Designing a nanobody against the SUMO protein Smt3

This site on Smt3, a SUMO protein from Cladophialophora, poses a mixed chemical problem. A helix displays both positive and negative side chains, while the neighbouring strand offers greasy groups and backbone that can hydrogen-bond. A binder has to accommodate all of these within a small patch.

Target sequence: MDDTPAHPDGEGAQQGDVTSRRISIVVKDGHNEVHFKVKGTTKLAKVMDRFCESQGKNPATVRFGIDGERIRPDQTPDDLDMEDGDIIEMTEEQIGGCEQ

Starting nanobody: QVQLVESGGGLVQAGGSLRLSCAASGSIRKILAAGWYRQAPGKQREVVATSYGNGNTNYADSVKGRFTISRDNDKNTVDLQMNNLKPEDTADYYCRALILRRRGDMDEYWGQGTQVTVSS

The predicted pose of the binder on its target:
Amino acid sequence: MDDTPAHPDGEGAQQGDVTSRRISIVVKDGHNEVHFKVKGTTKLAKVMDRFCESQGKNPATVRFGIDGERIRPDQTPDDLDMEDGDIIEMTEEQIGGCEQ
Amino acid sequence: QVQLVESGGGLVQAGGSLRLSCAASGSIRKILAAGWYRQAPGKQREVVATSYGNGNTNYADSVKGRFTISRDNDKNTVDLQMNNLKPEDTADYYCRALILRRRGDMDEYWGQGTQVTVSS
């Protein structure tokens, strides 16, 4: 079996992007600040669900965001170009009504 | 380094009461959420009661109105008051907690279990 997969050319992913990239991200809800160590490929739903569980929140009633931009559960830190120390904020899912 | 230790189990007659206690020790900033689970012989483990970080609680239908979960954040304990006990409450009871460690990360911990036997 010939495995000169010609350098598949690695699609350009071989220098800085080692398979064990891990980052520490922070999730806040105004009362608690929790650090999560995750892979760049970890679905953020894992983090969001665990934080919601700790706070007794239904995931459908809250939103998570970075710098005001909403995060979807299927996204990963790599999808969002996140780095160590980046902060995700959880807020109540609402249309501006009561936050003032 | 974090440990959960349960106490308070034992043998009780139907209609009686028991109070289970779960003490968390180690490098703990606080308990974010905690709960009690039980497993009867030949059955799967089930949630009995949960106390969440927002102060809300949740109970299995089979224990609602009879069991009360409470937390003491100063002592890092989570208690389950069990009243009007029934033979079907016989099980091993396990404490589970989501704990914020002093380093700022959160992890899940389980206790070793304590046996509750309710005789008819």

All structures and binding effects here are computed, and none was measured. Numbering runs sequentially along each chain, without an antibody scheme. Target residues are always marked as such, and all others are the nanobody's. Each step edits the running best, initially the starting nanobody.

1. What does G53Q+N54Y+D105T do, across CDR2 and CDR3? Prediction: computed binding goes down, and the start remains the running best. Q53 keeps the backbone hydrogen bond to target S54 and adds a bond to target N32. Y54 trades asparagine's bond to the target Q55 backbone for bonds to target D29 and N32, while T105 settles against target H35. These added contacts do not explain the decline.

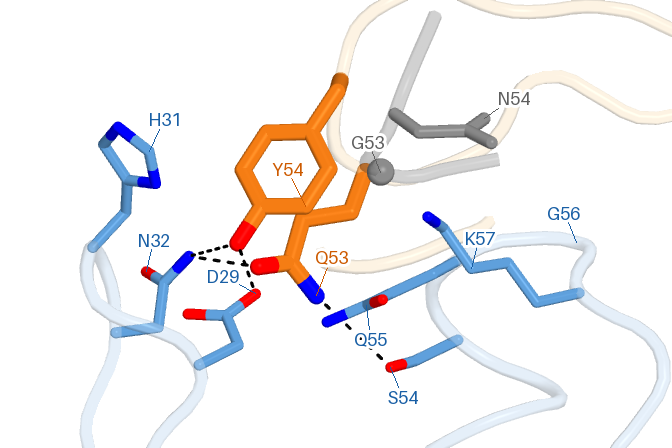
N54Y and G53Q near target D29, N32, S54 and Q55, with old side chains gray, new ones orange and target residues blue. These views use one predicted model apiece and draw its polar contacts as dashes; the discussion ignores those that don't recur across predictions.

2. How does Y52R+L98P+M106L fare in the same loops? Prediction: the variant is far less likely to bind, by the model, and is dropped. Originally Y52 rests on target G56, L98 on the target helix, and M106 between helix and strand. The variant has no reliable placement. Proline may distort CDR3, or branched leucine may fit poorly where flexible methionine lay.

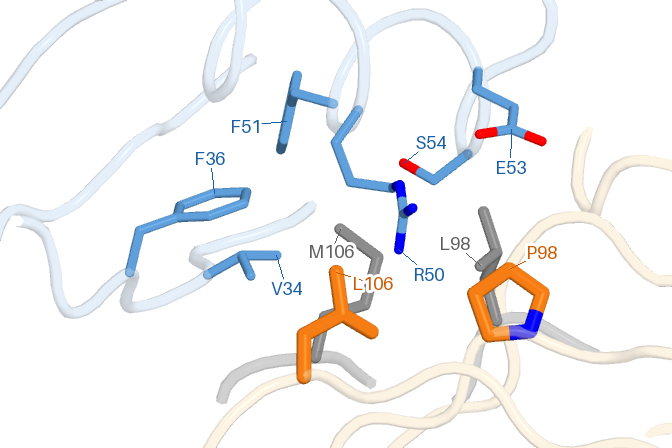
M106L and L98P overlaid on the earlier pose, near target V34, F36, R50 and S54.

3. What follows from R29S+L32S in CDR1, with N58D in CDR2? Prediction: the design ranks higher and becomes the running best. Positions 29 and 58 make no lasting contact before or after, and S32 only grazes target S54, where leucine packed. The nanobody shifts: A33 and the G53 backbone bond move from target S54 to target E53, which Y52 now also touches, and K30 loses its bond to target N32. The smaller side chain may permit this reseating, though no edit is tested alone.

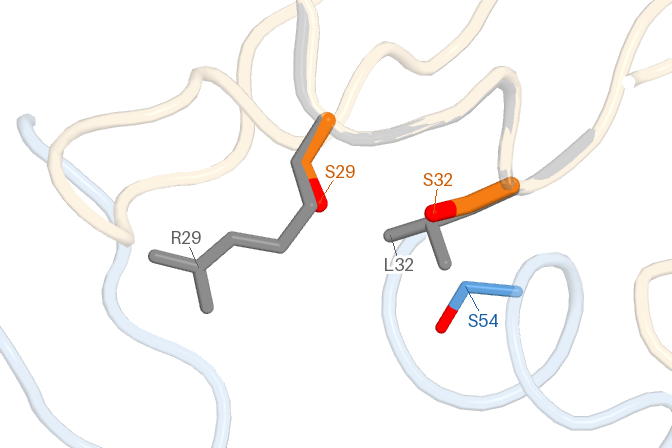
L32S and R29S with target S54, the old binder overlaid on the new pose.

4. Within CDR3, what is the effect of R96H+M106I+D107E? Prediction: computed binding falls sharply, so the running best stands. Beforehand, R96 forms a salt bridge with target E53, D107 forms one with target R50, and M106 lies against target V34, F36 and S54. The new arrangement is uncertain. Histidine is shorter than arginine and mostly neutral, so a lost charge pair is one plausible cause.

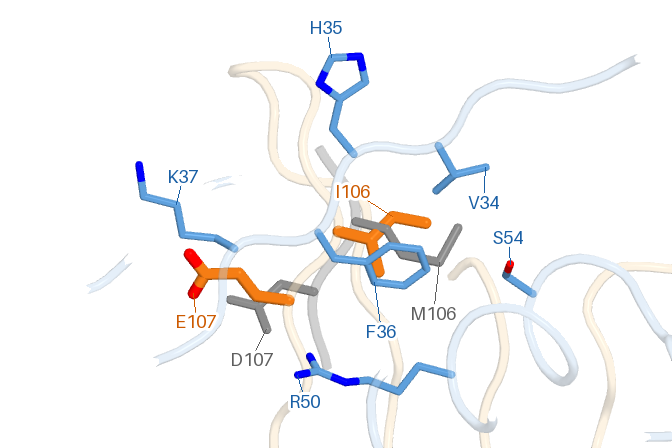
M106I and D107E near target V34, H35, F36 and R50.

5. Where does D58K in CDR2, with G104Y+E108P in CDR3, leave the design? Prediction: it ranks far lower and is set aside. In the running best, D58 has no regular partner, G104 skims target H35, and E108 packs and pairs with target R50. The model cannot settle on a pose for the variant. Proline removes that negative charge and restricts the backbone, either of which could hurt.

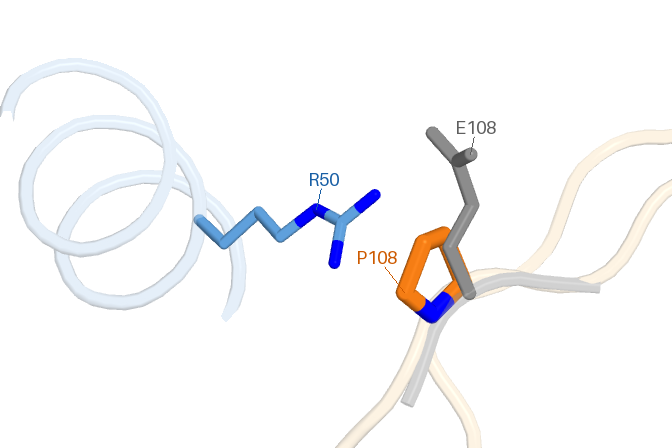
E108P overlaid on the earlier pose, beside target R50.

6. What about T50S in CDR2, with R101I+G104Y in CDR3? Prediction: this is expected to be a stronger binder, and all three edits carry forward. Y104 lies against target E33 and H35 and bonds backbone to backbone with the latter, where glycine hardly reached. D105 loses its packing on target H35, S50 gives up threonine's faint touch on target E53, and position 101 stays uninvolved. The ring covering the strand is the likeliest contributor, though it is not isolated here and does not rescue step 5.

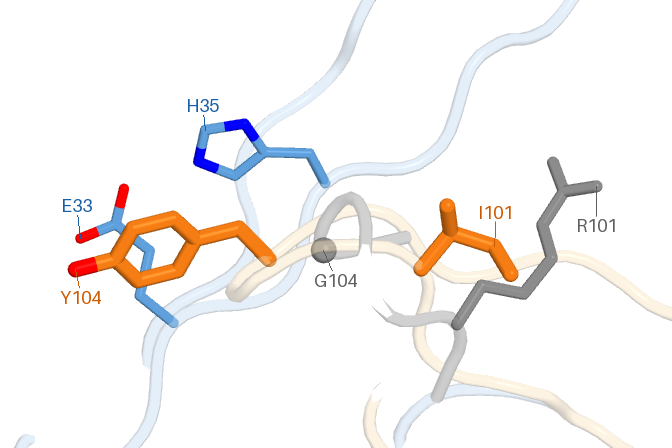
G104Y and R101I with target E33 and H35.

7. How does the model treat S32A in CDR1, with M106Q+E108Y in CDR3? Prediction: binding becomes much less likely, and the edits are discarded. No dependable pose emerges. S32 has only a marginal contact to lose, at target S54. Glutamine, however, puts a polar group where methionine meets greasy target V34 and F36, and tyrosine cannot replace the salt bridge to target R50.

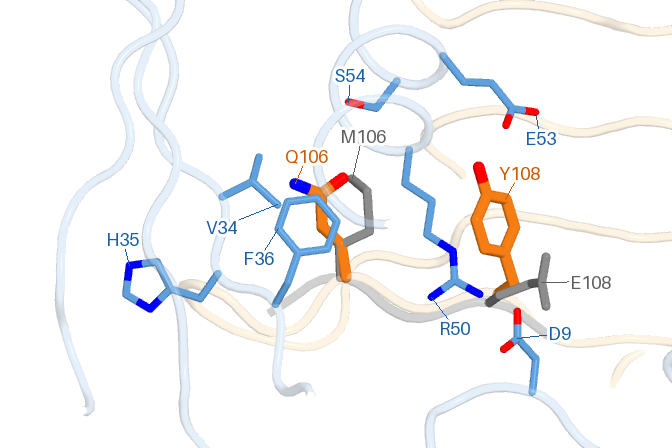
E108Y and M106Q overlaid on the earlier pose, near target V34, F36 and R50.

8. What happens with A33G alone, in CDR1? Prediction: the design ranks much lower, so alanine stays. Its methyl group sits against target E53, and without it the complex is poorly defined. Glycine may leave a gap, loosen the loop, or both.

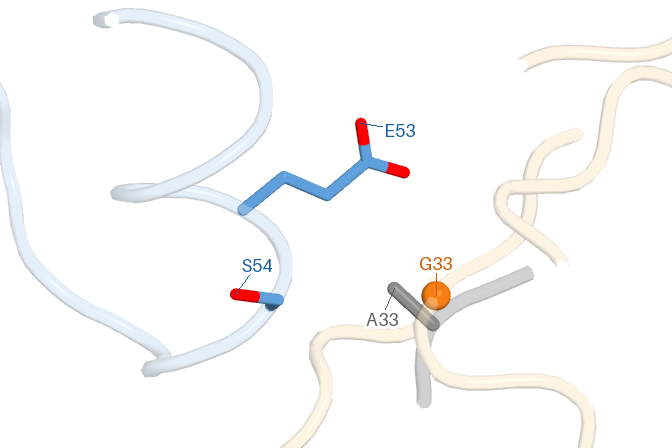
A33G beside target E53 and S54.

9. What comes of R96K+L98G+M106K in CDR3? Prediction: a far weaker binder is expected, and the running best holds. Lysine keeps the charge that R96 offers target E53. But glycine removes the side chain covering target R50 and E53, and K106 brings charge to a nonpolar patch. These are plausible costs, although the variant's pose is too uncertain to confirm them.

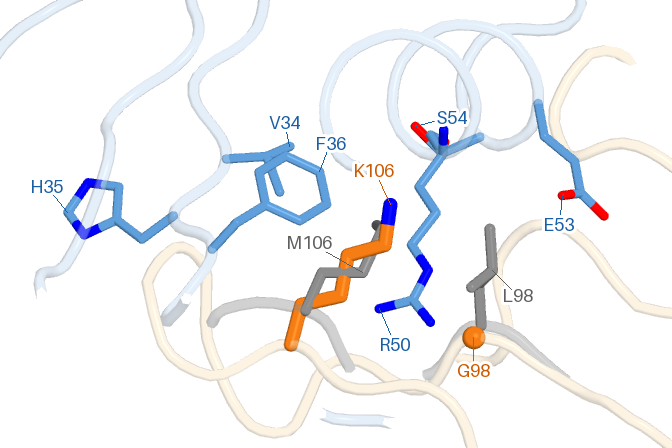
M106K and L98G overlaid on the earlier pose, near target V34, F36, R50 and E53.

10. Does R102G, in CDR3, change anything? Prediction: computed binding goes up, and this becomes the running best. Neither arginine nor glycine touches the target consistently, so contacts do not explain the gain. Glycine might ease the loop's turn, or removing a positive charge might help.

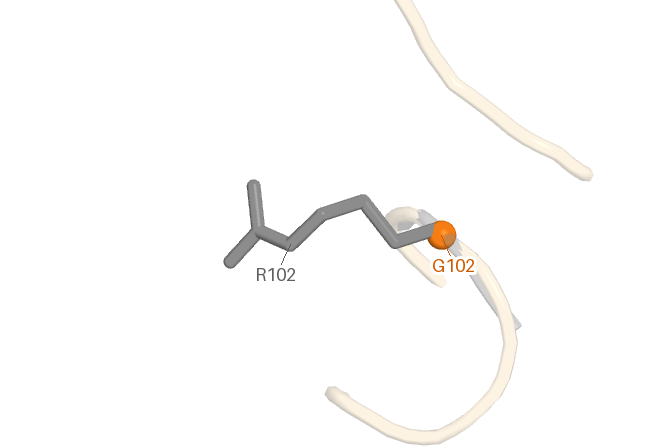
R102G, with no target residue close enough to draw.

11. How does A33V+S50T+L100T, one edit per CDR, compare? Prediction: it ranks far below the running best and is not kept. Of the replaced residues, only A33 has a steady contact, with target E53. The variant cannot be placed with confidence. Valine may crowd that spot, which together with step 8 suggests a narrow size preference.

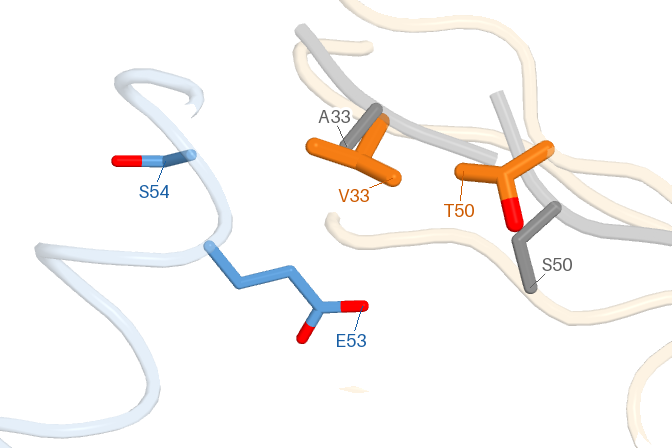
A33V and S50T near target E53 and S54.

12. What does CDR3 make of L98V+Y104I+D105S? Prediction: computed binding drops steeply, and the edits are dropped too. The model finds no trustworthy pose. Valine shortens the reach toward target R50 and E53, and isoleucine lacks the flat ring that covers target E33 and H35. D105 only brushes target H35, making it a less obvious suspect.

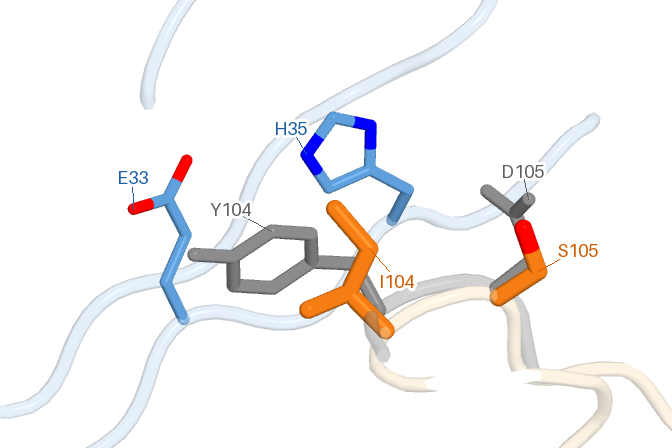
Y104I and D105S beside target E33 and H35.

13. What results from G53S in CDR2, with L98K+Y104H in CDR3? Prediction: by the model, the variant is much less likely to bind, so nothing carries forward. Its position on the target is unresolved. Lysine could be repelled by target R50, where leucine packs. Serine may disturb the backbone bond to target E53, and histidine offers the target strand a smaller ring.

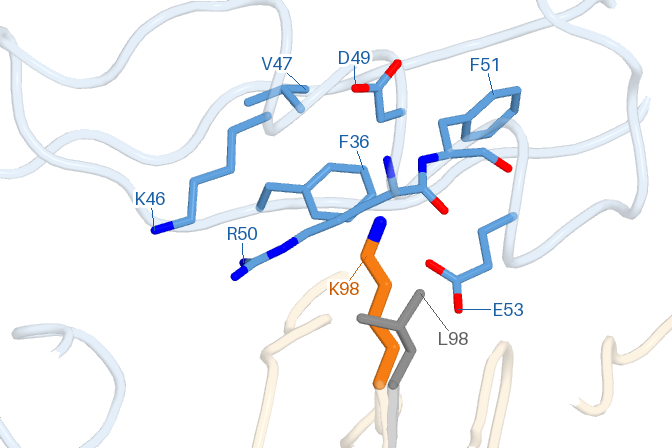
L98K overlaid on the earlier pose, near target R50 and E53.

14. How does Y104R fare by itself in CDR3? Prediction: it ranks far lower, and tyrosine stays. Arginine keeps both the packing on target E33 and H35 and the backbone bond, and adds a salt bridge to target E33. The contacts alone do not account for the loss. Perhaps an exposed charge pair is worth less here than a rigid aromatic face.

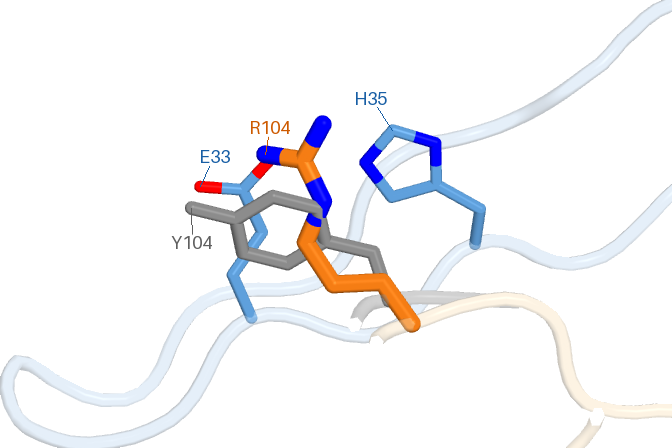
Y104R beside target E33 and H35.

15. And E108L, also in CDR3? Prediction: a much weaker binder is expected, so glutamate is retained. E108 both leans on target R50 and pairs with its charge. Leucine could supply only the packing, and no convincing pose remains. This points to the negative charge, consistent with steps 5 and 7.

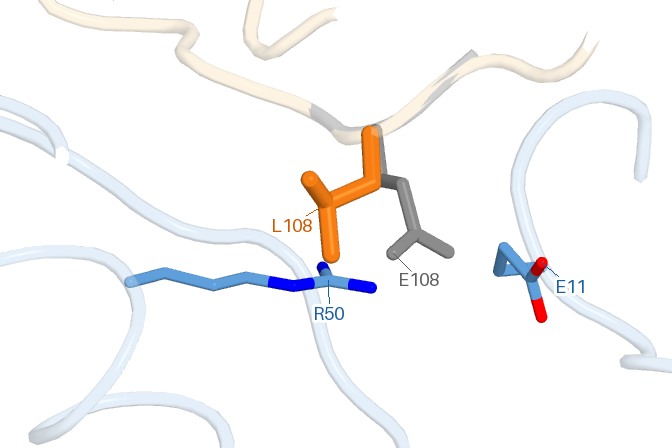
E108L overlaid on the earlier pose, near target E11 and R50.

16. What is the effect of Y52F in CDR2, with L98I+D107F in CDR3? Prediction: computed binding goes down, leaving the running best unchanged. The pose shifts, bringing S32 against target S54. F52 still packs on target E53, but I98 loses that contact and keeps only target R50. F107 has no stable partner, and the loss of aspartate's salt bridge to target R50 may contribute.

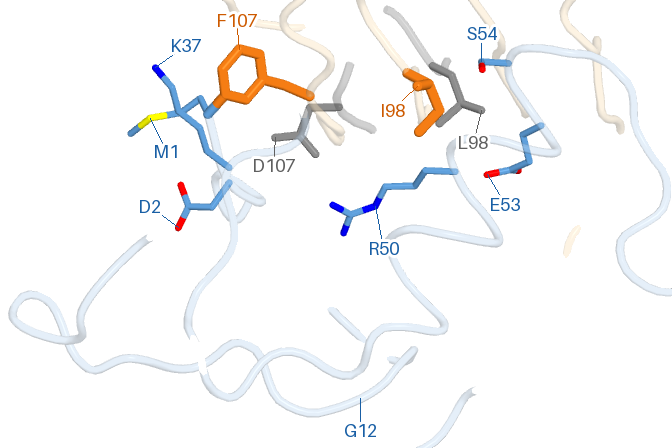
L98I and D107F near target R50, E53 and S54.

17. How does Y52Q in CDR2, with R96K+Y104H in CDR3, turn out? Prediction: the design ranks much lower and is not adopted. Q52 touches target G56 instead of target E53. K96 keeps the salt bridge to target E53 without arginine's closeness to positive target R50. H104 retains tyrosine's contacts and adds a bond to the target E33 backbone, while L98 gains target S54. Little here explains so large a drop, though replacing both tyrosines may matter.

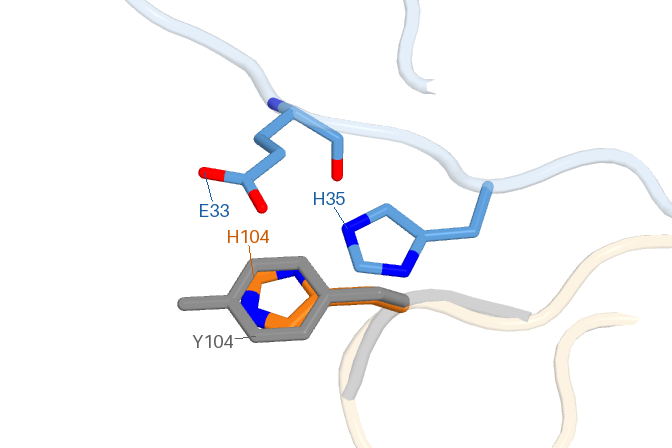
Y104H beside target E33 and H35.

The overall best comes from step 10 and carries R29S+L32S+T50S+N58D+R101I+R102G+G104Y. It ranks far above the start in predicted binding, and its interface is modelled with confidence.

Final nanobody: QVQLVESGGGLVQAGGSLRLSCAASGSISKISAAGWYRQAPGKQREVVASSYGNGNTDYADSVKGRFTISRDNDKNTVDLQMNNLKPEDTADYYCRALILIGRYDMDEYWGQGTQVTVSS

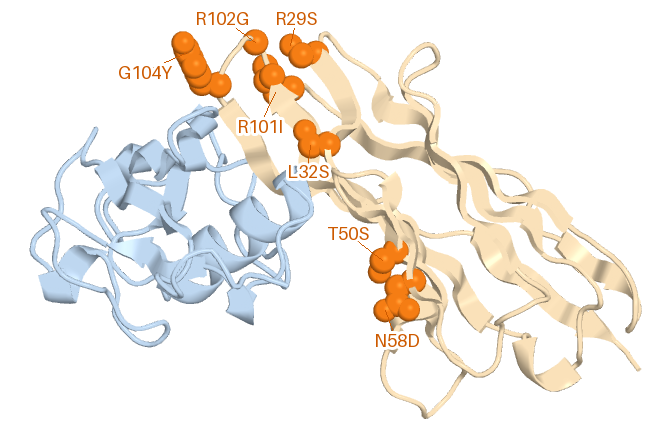
The final complex, with the target pale blue, the binder pale orange and side chains changed from the start as orange spheres.

What does this target want? On its helix, the predictions favor complementary charges: E108 and D107 for target R50, and R96 for target E53. Around these they favor close packing from small A33, aromatic Y52 and nonpolar L98, with the G53 backbone bonding to target E53. On its strand, they favor tyrosine at 104 over target E33 and H35, and methionine at 106 against target V34 and F36, both making backbone bonds to target H35.

The clearest things to avoid, each tested alone, are glycine at 33, arginine at 104 and leucine in place of the acid at 108. Every change at 52, 96, 98, 106 or 107 also lowers computed binding, but only in combinations, so those preferences are less certain. Extra hydrogen bonds or salt bridges do not by themselves ensure a higher rank.